Mutations in a minibinder directed at a halobacterial output domain-containing protein

Target, a halobacterial output domain-containing protein from Natrialbaceae: MMGTDDRDRAEARTVTREFDTDQTDPNVAVVSALAEIEDVPVEELNPLYSCIDHILEHLYSNPPADEADVQITFTYNGYRITVEQDGRARFEPIENYRVG

Starting binder, 89 residues: SFKFIFGNIEIRFSKKIIKKLKKLAELFLENEDEEEVLKEIEKETRELYESVSNLFFAILSLLKGREGDIETRKERYRYFYRKLEEELQ

The site comprised a target helix carrying I52, I55, H58 and L59, the stretch from N62 to V70, and the strand from Q71 to T75. Binder strand 2 paired with that strand, while binder helix 3 lay against the target helix. All structures and outcomes here were computed, not measured. Each variant was built from and compared with the parent, the best design up to that point.

Here G65I was predicted to keep binding about steady. Binder loop residue G65 had no persistent target contact, whereas the isoleucine touched target D53, and binder A58 gained contact with target L59. A hydrocarbon side chain probably had little to gain beside a carboxylate. The parent was retained.

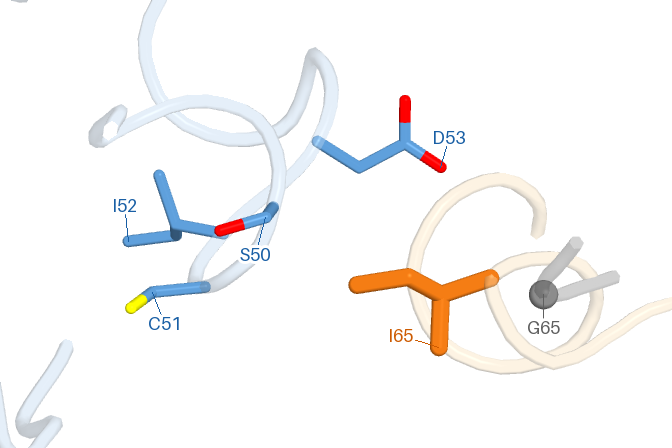
G65I near target I52 and D53, with the old side chain in gray, the new in orange and target residues in blue. Throughout, dashed lines are the polar contacts of just the one model drawn; some don't hold up in repeat predictions, and the text doesn't count them.

In the E10R/F13W/L55F/F57W variant, predicted recognition of the target was far poorer than in the parent. No reliable binding arrangement emerged. In the parent, binder E10 had hydrogen-bonded to target T73 through the backbone, binder F13 and L55 had both rested on target V70, and binder F57 on target H58. Enlarging both residues at V70 may have crowded the interface, although no single mutation could be blamed.

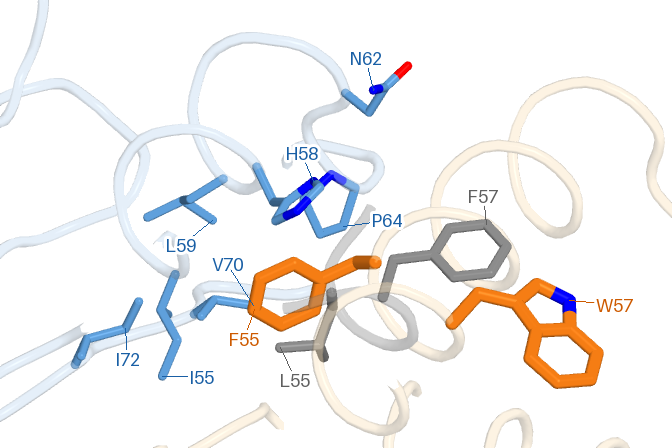
L55F and F57W with target I55, H58, L59 and V70.

For I9F, the computed verdict was neutral. On binder strand 2, I9 had touched target I52; the ring also reached target C51, I55, I72 and F74, and binder N8 gained a hydrogen bond to the target T75 backbone. The contacts did not explain why this wider hydrophobic coverage brought no benefit. The starting design remained the parent.

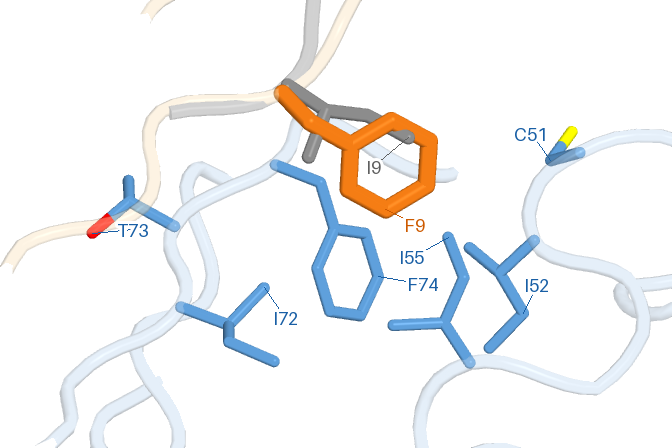
I9F among target C51, I52, I55, I72 and F74.

Under E10M/S14E/N54S/D61 substitution from serine (E10M/S14E/N54S/S61D), the interface was predicted to become stronger. Binder M10 kept the backbone hydrogen bond to target T73 and added nonpolar contact with it. In the following loop, E14 kept the backbone bond and contact with target A68, and traded the serine's hydrogen bond to the target E67 backbone for packing against that residue, which binder K16 now also touched. On helix 3, S54 preserved the asparagine's contact and hydrogen bond with target N62. Binder S61 had only grazed the target helix, but D61 lay against target H54 and H58, hydrogen-bonding to the backbone of the former and to the latter, whose imidazole is a suitable partner for a carboxylate.

These additions may have outweighed the like charges brought together, binder E14 near target D69 and binder D61 near target D53. No mutation could be credited alone, and all four were carried forward in the new parent.

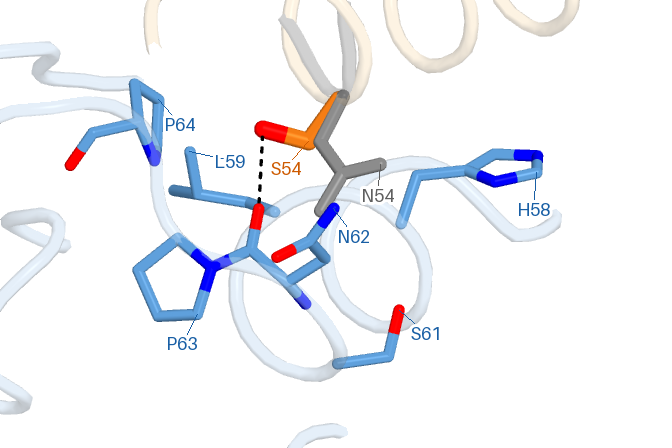
N54S beside target H58, N62 and P63.

Predicted binding after V37A was sharply reduced, and the binder could not be placed with confidence. V37, on binder helix 2, had made no lasting target contact, so the interface offered no explanation. The smaller side chain may have weakened the binder's own fold.

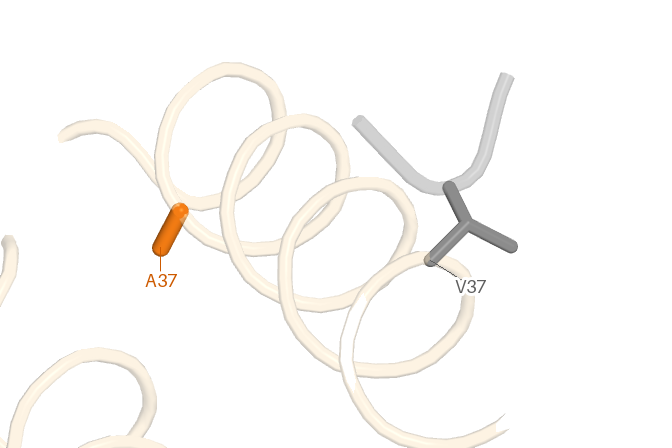
V37A laid onto the parent's pose, with no target residue close enough to draw.

Here N8G/E14A/D61E/L62A greatly lowered predicted binding. The complex became too uncertain to assign contacts. Binder N8 had only skirted the target strand, but the alanines shortened side chains that had met target E67 and A68 (binder E14) and target I55 (binder L62). The longer glutamate at 61 may also have fitted poorly against target H58.

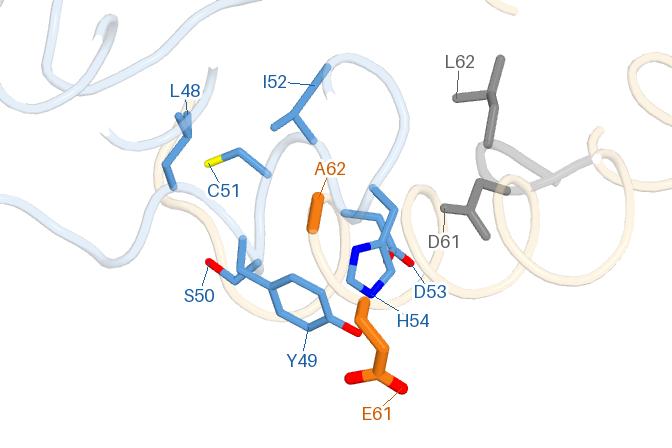
D61E and L62A laid onto the parent's pose, near target I52, D53 and H54.

In the F13Y variant, modelled recognition fell far below that of the parent. Binder F13, on strand 2, had lain against target V70, and tyrosine left no dependable pose. As only a hydroxyl had been added, the ring probably occupied a snug, nonpolar space, either at the interface or against the binder's own core.

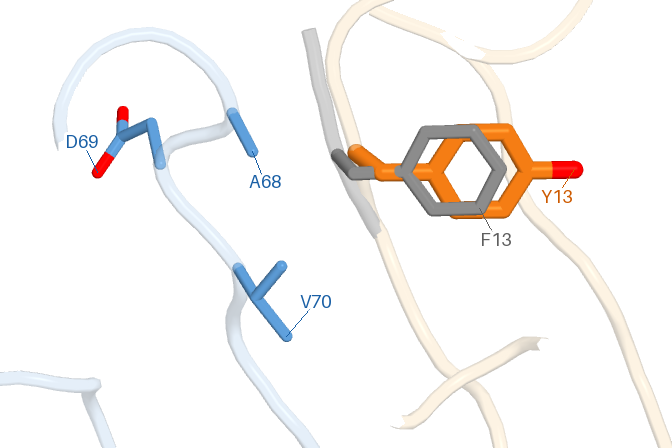
F13Y beside target A68, D69 and V70.

For I9Y/R12Y/E14K/S54V, the computed verdict was a large loss. The binder's placement was unresolved. Position 9 had accepted phenylalanine beside target I52, but tyrosine added a polar group. The other mutations replaced binder side chains lying against target Q71 (R12), E67 and A68 (E14), and N62 (S54), where valine could not supply serine's hydroxyl. Their separate effects were unknown.

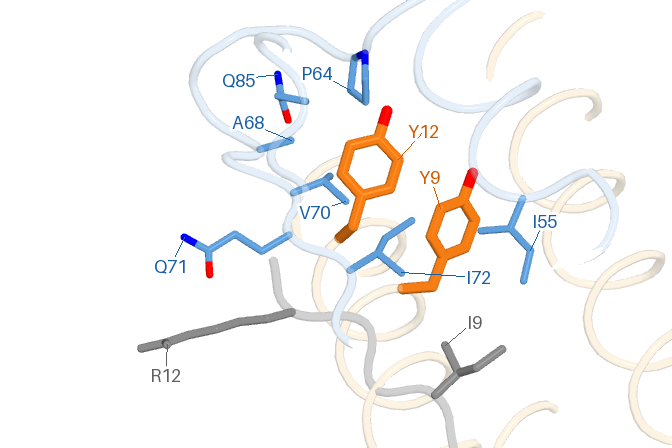
R12Y and I9Y laid onto the parent's pose, with target I55, V70, Q71 and I72.

Under E14R/K20E/E50R/F57E, the interface was expected to become much weaker. No trustworthy complex was obtained. Arginine at binder 14 might have suited the acidic target E67 and D69, but K20E, on helix 1, turned the salt-bridge partner of target E67 into a like charge, and F57E removed the ring from target H58. Either could have masked a benefit. Binder E50 had only brushed target P63.

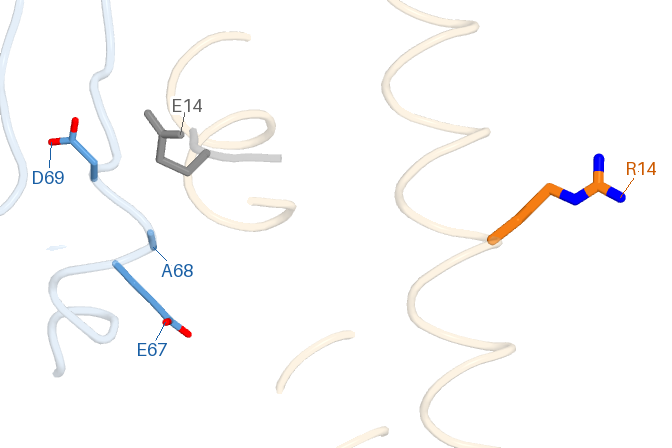
E14R laid onto the parent's pose, facing target E67, A68 and D69.

Predicted binding after I9V was essentially unchanged. The shorter side chain still reached target I52, while binder N8 gained a hydrogen bond to target T75 and binder S54 a contact with target H58. Together with I9F, this suggested that position 9 tolerated nonpolar residues of quite different sizes. The parent kept I9.

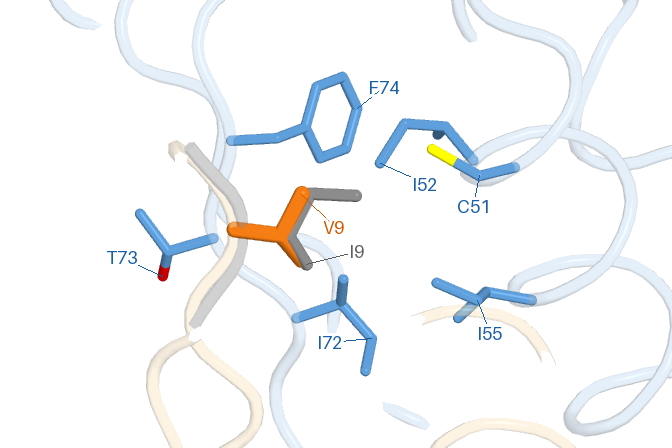
I9V with target I52, I55, I72 and F74.

Here M10W/R12V/E14W/K16H lowered predicted binding substantially. The binder no longer settled into a credible position. The four replaced residues had laid long, flexible side chains against target T73, Q71, E67 and A68. Rigid rings and a short valine may have followed this largely polar surface less well.

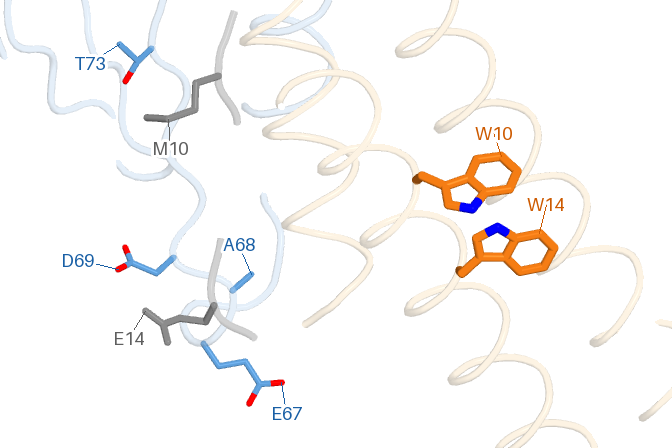
E14W and M10W laid onto the parent's pose, with target E67, A68, D69 and T73.

In the F13T/K16F/Y49E/A58H variant, computed recognition was much poorer than in the parent. New contacts could not be established. Threonine removed the ring from target V70, and histidine put a bulky, polar group where binder A58 had met target I55; both were plausible causes. Binder K16 had touched target E67, whereas binder Y49 had no stable target contact.

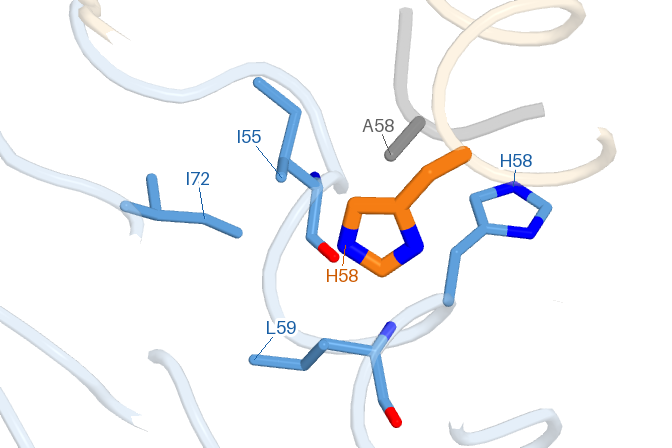
A58H among target I55, H58, L59 and I72.

For F57I/A58Q/D61L/L62F, the predicted verdict was a heavy loss. The binding mode was left undefined. All four mutations lay on binder helix 3. Positions 58 and 62, which had faced target I55, both grew, while F57I took the ring from target H58 and D61L removed a hydrogen-bonding group. The two helices may no longer have fitted together.

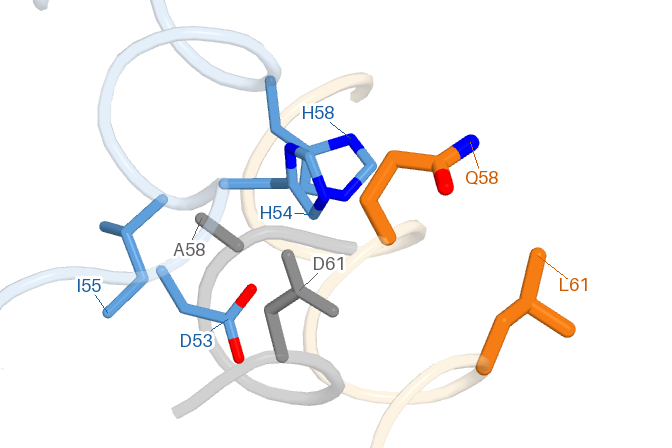
D61L and A58Q laid onto the parent's pose, with target D53, H54, I55 and H58.

Under S51G, the modelled interface became stronger. This binder loop residue kept its backbone hydrogen bond to target A65, while the salt bridge from binder K20 to target E67 and the packing of binder D61 against target H54 were lost. The contacts therefore did not account for the gain; glycine may have let the loop adopt a more favorable backbone shape. This variant became the parent.

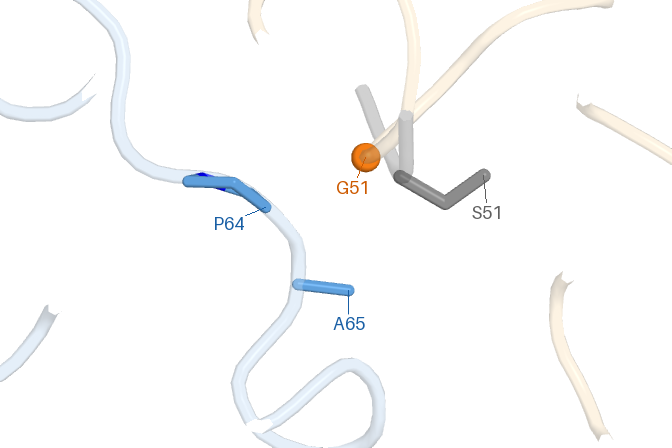
S51G next to target P64 and A65.

Predicted binding after N8G/M10P/K43R/A58V was severely reduced. No convincing arrangement of the chains remained. Proline lacks an amide hydrogen and probably disrupted the pairing of binder position 10 with target T73. Valine also added bulk where binder A58 now met target L59. Binder N8 had been marginal to the interface, and K43 outside it.

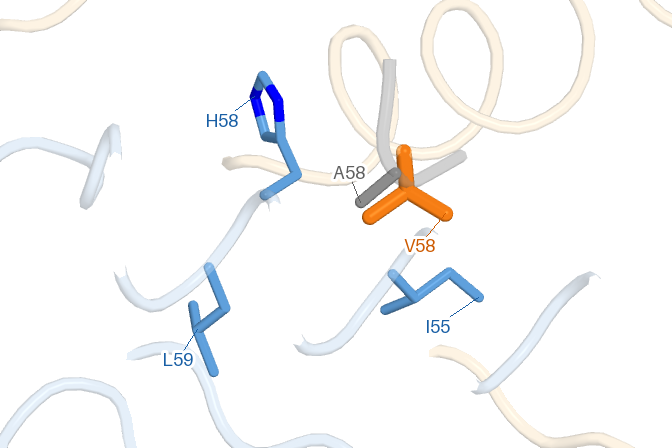
A58V with target I55, H58 and L59.

Here F13L markedly lowered predicted binding. Leucine scarcely reached target V70, and contacts were also lost between binder I11, F57 and A58 and target I72, H58 and L59, respectively. A new hydrogen bond from binder N8 to the target T75 backbone did not compensate. The spread of these losses suggested that phenylalanine helped seat both strand 2 and helix 3, so hydrophobicity alone was not enough.

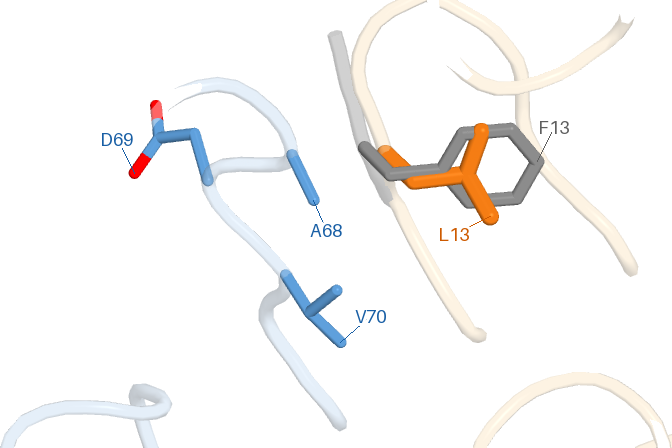
F13L beside target A68, D69 and V70.

The best design overall carried E10M/S14E/S51G/N54S/S61D. It was predicted to bind far better than the starting design, and its interface was modelled with confidence.

Final binder: SFKFIFGNIMIRFEKKIIKKLKKLAELFLENEDEEEVLKEIEKETRELYEGVSSLFFAILDLLKGREGDIETRKERYRYFYRKLEEELQ

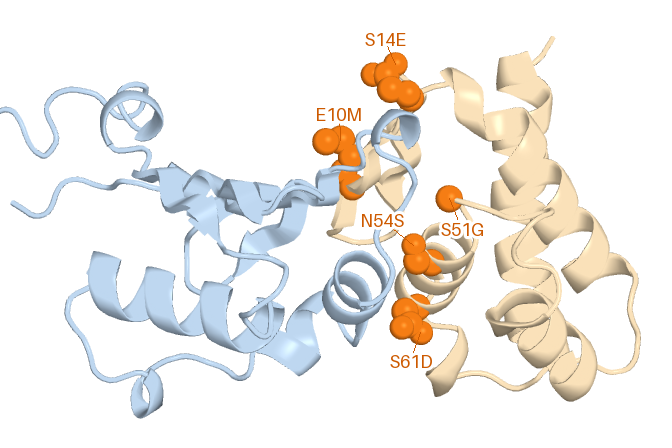
The final complex, with the target in pale blue, the binder in pale orange and side chains that differ from the start as orange spheres.

The predictions favored a binder that paired its backbone with target T73, Q71, A68 and A65, and covered target I52, I55, L59, V70 and I72 with nonpolar side chains. The clearest requirement was phenylalanine at binder 13, where both tyrosine and leucine were costly, whereas position 9 accepted valine, isoleucine or phenylalanine. Glycine was preferred to serine at 51, and M10, E14, S54 and D61 were favored as a group. On helix 3, the best design kept L55 on target V70, F57 and hydrogen-bonding D61 at target H58, a small A58 at target L59, and L62 on target I55. The predictions argued against trimming binder V37, despite its lying outside the interface. Larger residues at 58, proline in the pairing strand and an acid at 20 also appeared best avoided, although each was tested only alongside other mutations.